How can an antibody grip a surface that mixes exposed oily side chains with many acidic ones? The nonpolar groups offer something to bury, but their charged neighbours are costly to pull out of water without a suitable partner. That is the problem at this site on a bacterial protein of the glyoxalase/bleomycin resistance/extradiol dioxygenase family.

Target sequence: MKLRPYLTYQGSCEAAIDLYKKAFNAELLTISRFEDLQNAELPDFMQRQILQATLRIGETVIRMCDCFGELNDPESERLSIAVECSTAEVEHAFAVLAEYGRVGIPLQKTGFSPCHGVVFDQFGVMWNFIASE

Starting antibody Fv: VH: DVQLQESGPSLVKPSQTLSLTCSVTGDSVSSGSWSWIRKFPGNRLEYMGYVILKDLTRYNPSLKSRISITRDTSKNQYYLDLNSVTTEDTATYYCANLDYYYWGQGTLVTVSA VL: DIVLTQSPATLSVTPGNSVSLSCRASQSVVDFLHWYQQKSHESPRLLIKYVSESVSGIPSRFSGSGSGTDFTLSINSVETEDFGMYFCQQVSQFPFTFGGGTKLEIK

Here is the predicted structure of the unmutated complex.
């Protein structure tokens, strides 16, 4: 049994993949698009959108897709993705995600981490950075 | 060939509902994507919303509580309702299918007392 | 909302010369960007879709390039029928916003 984050975007999934490549040196493992379903009834703008993608970030794989309905409460704080890495990696990824995102907790030293911070990226995903060294 | 034509009032009073009809020939409104787009004085275009699939709608947040897009497959038409209009809603309104990138001719709607 | 900034606002050109129109996005739209032409009293006409893909019935003198946030529409050897307004549109993130337009006019 494995648990994997499954992130849903509203047409911007491919832009999110590019952002995470910059932030985390992520590796795109698989990608499929709605056009792969070969359903001519789907709108043209959906055809090239992401049906399913998998992205490797360090030792973790995440799943990503696009949806076309409204997302209620797009910045929920109930769930976040914890990123455990070096202080240098935290500082880099946090800065990249914060550029068009929203800082929840600025990077700071805590009793449990030399560099801890929280950011919502431009797509509403909450990232909790916890430097181990 | 797909053709789209807007119809409805050219003058609407403030606080009233603007209701427009798009009549479609050459394709069925039951499938594909059906949009409303408006052009303000000064050439600014605004994407208002769409209806797709089995009546899945999406609306520009700037219009969220005021806009409704519906369709009637038996008449092969789809509709725009914009509630509580103000003079700032004065624009040329287009219906469009963005699968084949066909636009209607546009209809100027003026909102004034 | 993703803001598309088109420049210049107005471009004056002598027929026969070539021009380039710029569209810049406030955040990446990858390659989900279209170009339209709108002449006076007409509806918009699709020129280029997904940055660089040709559209049936559009003269080959129209071409597009770019990616991410910076995009260009090129018109080789402008003809008199090319004068009018040009708009970019992104279809990456809803709402599918448009640029403010570039007016192409005779010099």

Every structure here is computed, and each mutation's effect is judged from the modelled interface, with nothing measured. Numbering is sequential along each chain. Antibody residues are marked heavy-chain or light-chain, and unmarked residues are the target's.

## Lysine and glutamine

What does heavy-chain G32->K / light-chain Y50->Q do? It is predicted to be harmless but no advance, so the starting design stays. The glutamine gives up a hydrogen bond to D44, keeps R48 and reaches F45, perhaps an even trade. The lysine finds no lasting partner.

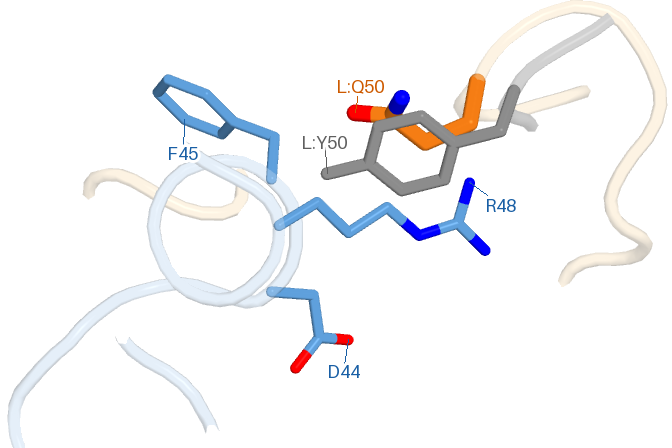
Light-chain Y50->Q beside D44, F45 and R48, with the old side chain gray, the new one orange and target residues blue. The close-ups each come from a single predicted structure, whose polar contacts are dashed; some don't hold up in repeat predictions, and the text doesn't count them.

## Swapping bases

How does heavy-chain R58->K / light-chain S92->Y fare? The prediction is very harmful, with no reliable placement of the antibody. The CDR-H2 arginine lies against Q10 and pairs with E70. Lysine may not reproduce that reach, or tyrosine may crowd the Q10–S12 loop that serine only skims.

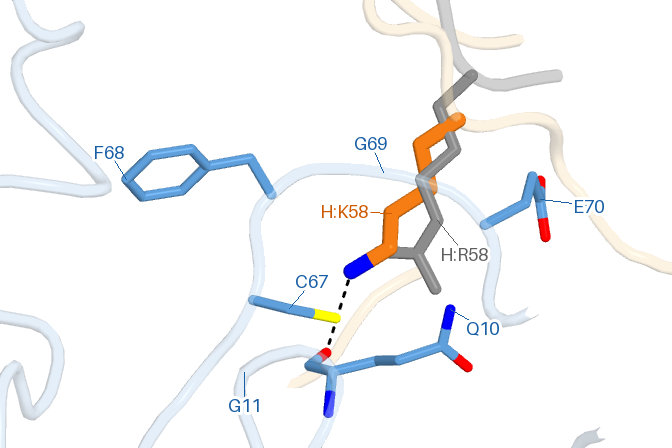
Heavy-chain R58->K near Q10, F68 and E70.

## Added bulk

Is there room for heavy-chain G32->A / heavy-chain L53->F / light-chain S28->I / light-chain Y50->W? Together they are predicted to be very harmful, and the docking becomes uncertain. All four add bulk, and tryptophan removes the hydroxyl available to D44, but no single cause can be identified.

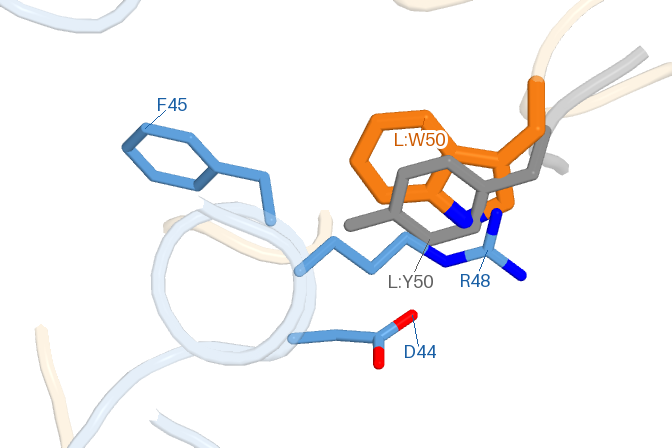
Light-chain Y50->W beside D44, F45 and R48.

## Aspartate and asparagine

What comes of light-chain V30->D / light-chain S92->N? The pair is predicted to be harmful. Asparagine gains a hydrogen bond to the G11 backbone, but the valine resting on E14 and A15 becomes an acid near E14 and D18. Repulsion plausibly outweighs the new bond.

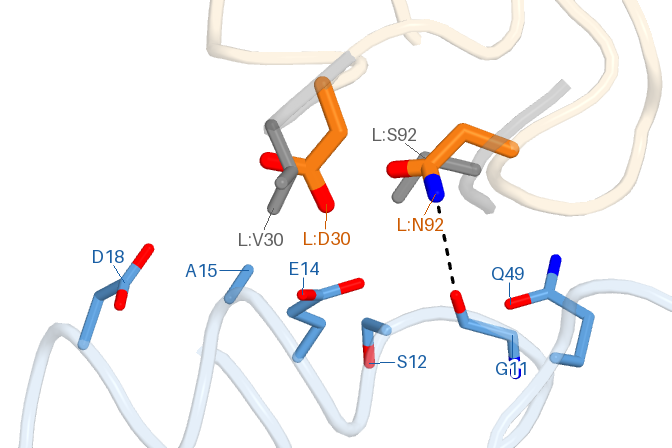
Light-chain V30->D / light-chain S92->N near G11, E14, A15 and D18.

## Alanine and tryptophan

What about heavy-chain S33->A / light-chain F32->W? This is predicted to be helpful and becomes the best design so far. In CDR-L1, phenylalanine meets only R48, whereas tryptophan also covers F45 and Q49 and hydrogen-bonds to E14. A broad ring with an NH donor seems suited to this mixed surface, though the alanine, which eases away from P43, may contribute.

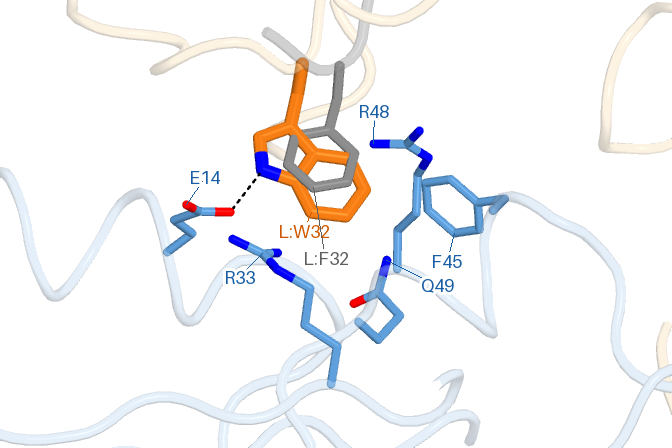
Light-chain F32->W among E14, F45, R48 and Q49.

## Two smaller side chains

What follows from heavy-chain I52->V / heavy-chain Y100->S? Predicted to be helpful, both are carried forward. Valine keeps M46 and trades F68 for P43, while heavy-chain L53 settles against L42 and heavy-chain L56 against F68. The trim may let CDR-H2 seat better. Heavy-chain position 100 has no stable contact either way, so any effect there is probably indirect.

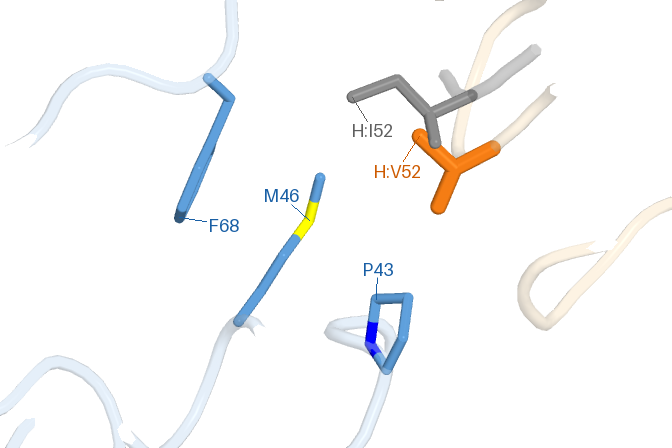
Heavy-chain I52->V beside P43, M46 and F68.

## A ring in CDR-H2

Does heavy-chain L53->F / light-chain D31->T matter? It comes out harmless in the prediction, with no gain, and is not kept. The ring adds P43 and F68 to leucine's L42 and M46, and threonine removes a negative charge near E14. Heavy-chain L56 loses F68 and G69, however, which may cancel these gains.

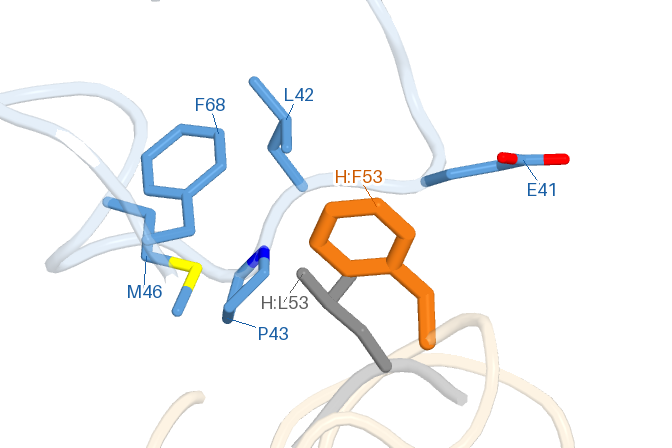
Heavy-chain L53->F among L42, P43, M46 and F68.

## Charge reversal in CDR-H3

How does heavy-chain L98->I / heavy-chain D99->K turn out? A harmful effect is predicted. Isoleucine keeps F45 and adds P43, but lysine bonds to the backbone of A40, where aspartate bonded to that of D44. Lysine cannot accept a hydrogen bond as aspartate can, which may shift the fit; light-chain bonds to D18 and Q122 also disappear.

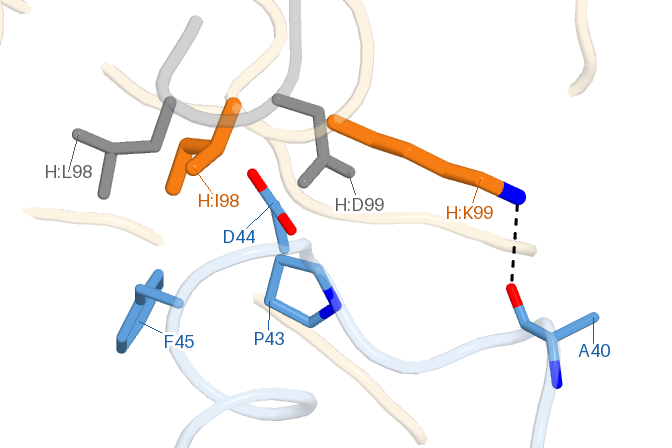
Heavy-chain L98->I / heavy-chain D99->K near A40, P43, D44 and F45.

## Branching and acidity

What happens with heavy-chain L53->I / light-chain S28->D? The variant is predicted to be harmful. Isoleucine, branched nearer the backbone, loses M46 and only grazes L42. Aspartate replaces serine's hydrogen bond to D18 with a like-charge encounter. Either could account for the decline.

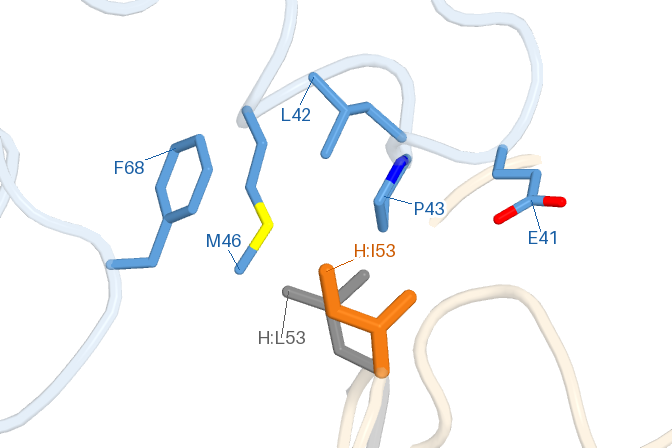
Heavy-chain L53->I near L42 and M46.

## Changes across both chains

What is the result of heavy-chain L53->F / heavy-chain Y101->G / light-chain E53->K / light-chain V91->L? This set is predicted to be helpful, and all four join the best design so far. The phenylalanine spans E41, L42, P43, M46 and F68, and heavy-chain R58 gains a hydrogen bond to Q10. The other three new residues hold no lasting target contact, and a salt bridge to R48 is given up. Since the same ring brought no gain alongside light-chain D31->T, it cannot take sole credit.

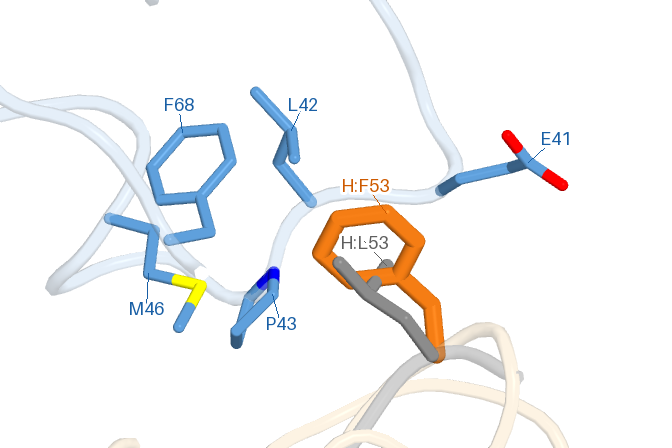
Heavy-chain L53->F among E41, L42, P43, M46 and F68.

## Phenylalanine and arginine

Can the interface take heavy-chain V52->F / light-chain Y50->R? The pair is predicted to be very harmful, leaving no dependable complex. Phenylalanine may overfill valine's space by P43 and M46, and arginine would put positive charge where tyrosine rests against R48.

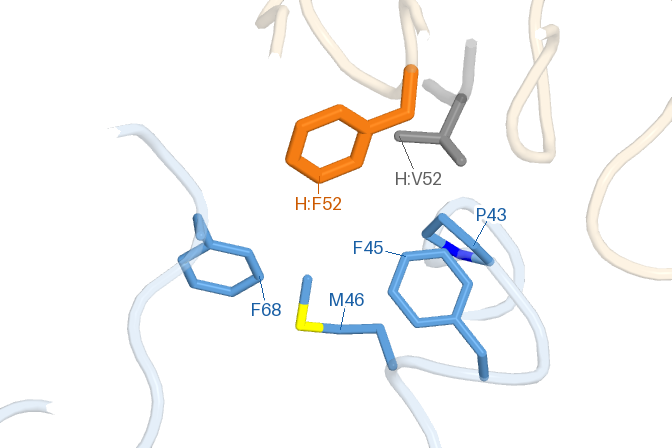
Heavy-chain V52->F near P43, F45 and M46.

## Changes at the centre and rim

Where does heavy-chain A33->S / heavy-chain Y50->L / light-chain Q27->F / light-chain S92->M lead? To a variant predicted to be very harmful. Serine keeps alanine's contacts and methionine leans on S12 and A15, but leucine loses M46 and phenylalanine cannot keep glutamine's hydrogen bond to Q122. Bonds to Q10 and the F45 backbone also go, suggesting that oily contact does not replace polar pairing here.

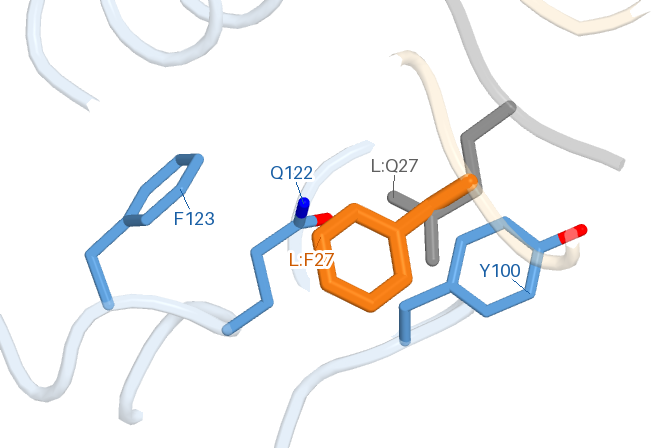
Light-chain Q27->F beside the target's Y100, Q122 and F123.

## Changes in three loops

What of heavy-chain F53->I / heavy-chain D99->Y / light-chain S28->Q / light-chain V30->K? The modelled effect is very harmful, and no binding arrangement can be trusted. The set replaces the ring over L42 and M46, the aspartate bonded to the D44 and F45 backbone, and the residues meeting D18 and E14. Any of these could matter.

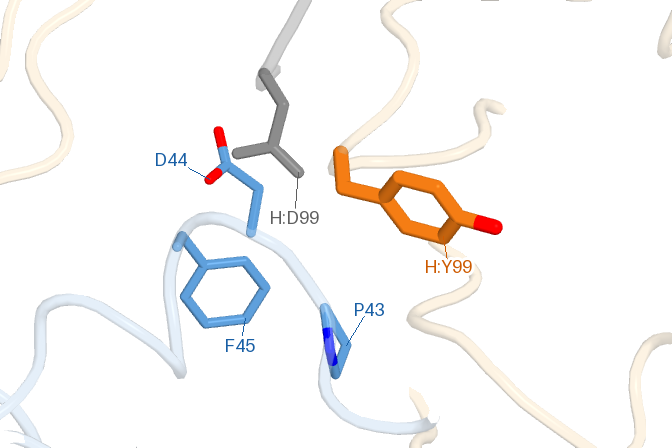
Heavy-chain D99->Y near P43, D44 and F45.

## Arginine and tyrosine

How does heavy-chain K54->R / light-chain S28->Y compare? It is predicted to be harmful. Arginine forms a new salt bridge with E41, but tyrosine only brushes D18, to which serine was hydrogen-bonded. Bonds to Q10 and Q122 are lost too, and one salt bridge apparently cannot compensate.

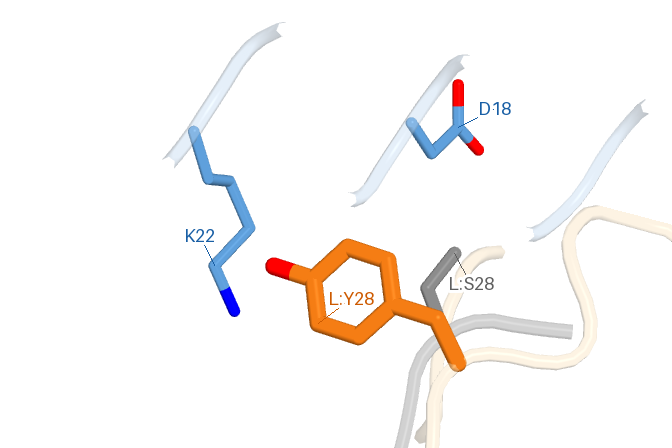
Light-chain S28->Y near D18 and K22.

## Reworking CDR-H2 and CDR-L1

What does heavy-chain F53->Y / heavy-chain T57->V / heavy-chain R58->L / light-chain W32->F bring? Its predicted effect is very harmful. Tyrosine loses P43 and M46, leucine cannot make arginine's hydrogen bonds to Q10, and phenylalanine keeps R48 but drops E14 and Q49. The valine stays clear of the target. The combined losses probably explain the drop.

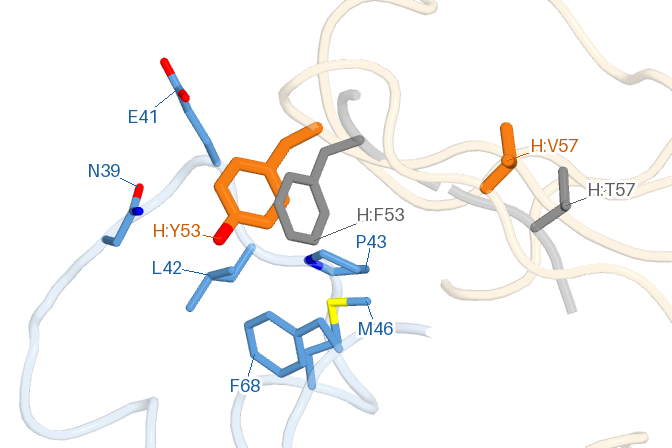
Heavy-chain F53->Y / heavy-chain T57->V near L42, P43, M46 and F68.

## Hydroxyl groups

And heavy-chain K54->S / light-chain W32->Y / light-chain S54->R / light-chain S92->T? The prediction is harmful. Tyrosine keeps a bond to E14 and adds one to R33 but loses Q49, while threonine meets S12. Neither chain's position 54 engages the target. Lost bonds to Q10 and Q122 may be the cost, though the local contacts do not explain them.

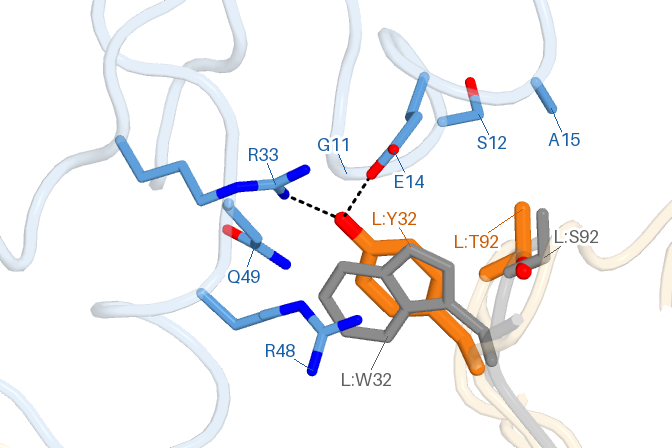
Light-chain W32->Y / light-chain S92->T near S12, E14, R33, R48 and Q49.

## Heavy-chain substitutions

What happens under heavy-chain Y50->L / heavy-chain F53->Y / heavy-chain L98->M / heavy-chain D99->Y? The combination is predicted to be very harmful. The first two both lose M46, methionine leaves F45, and the last touches D44 without aspartate's backbone bonds. The grip on the P43–M46 stretch appears to loosen throughout.

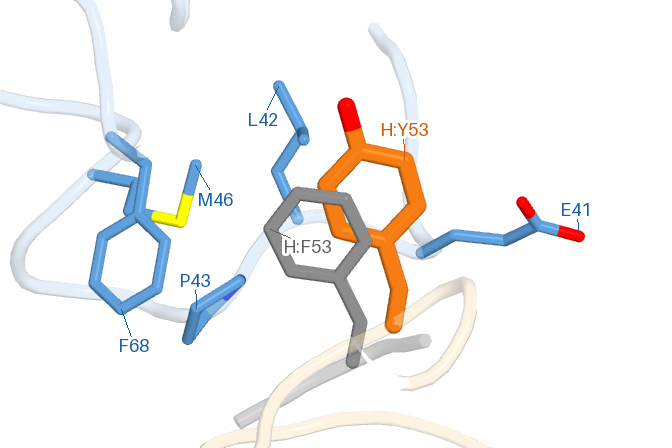
Heavy-chain F53->Y near E41, L42, P43 and M46.

## What the target wants

The best design overall carries heavy-chain S33->A, I52->V, L53->F, Y100->S and Y101->G, with light-chain F32->W, E53->K and V91->L. Its predicted interface is confident and far better than the starting one.

Its sequence: VH: DVQLQESGPSLVKPSQTLSLTCSVTGDSVSSGAWSWIRKFPGNRLEYMGYVVFKDLTRYNPSLKSRISITRDTSKNQYYLDLNSVTTEDTATYYCANLDSGYWGQGTLVTVSA VL: DIVLTQSPATLSVTPGNSVSLSCRASQSVVDWLHWYQQKSHESPRLLIKYVSKSVSGIPSRFSGSGSGTDFTLSINSVETEDFGMYFCQQLSQFPFTFGGGTKLEIK

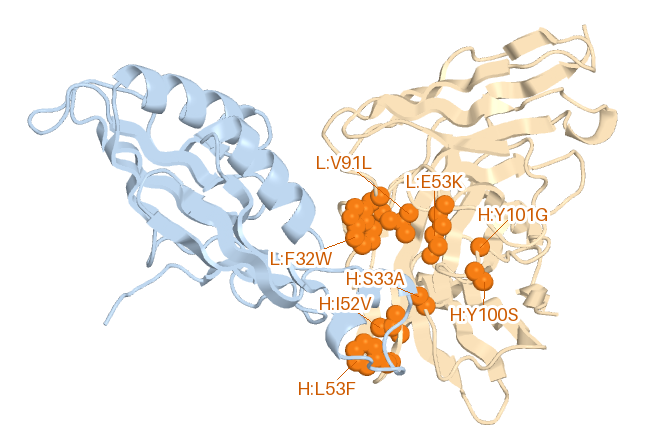
The whole final complex, with the target pale blue, the antibody pale orange and side chains that differ from the start as orange spheres.

The predictions favor closely fitted nonpolar cover for L42, P43, F45, M46 and F68. This comes from small heavy-chain A33 and V52, aromatic heavy-chain Y50 and F53, heavy-chain L98 and light-chain F96. They also favor light-chain W32, which combines a broad face for R48 and Q49 with a donor for E14.

Around this core, they favor specific polar pairs: heavy-chain R58 with Q10, heavy-chain D99 with the backbone of D44 and F45 despite the nearby acid, light-chain S28 with D18, and light-chain Q27 and Q93 with Q122.

Most mutations are tested in groups, so the warnings are inferences. The predictions argue against acids at light-chain 28 or 30, large rings at heavy-chain 52 or light-chain 92, isoleucine or tyrosine at heavy-chain 53, positive charge facing R48, and giving up those hydrogen bonds for extra bulk.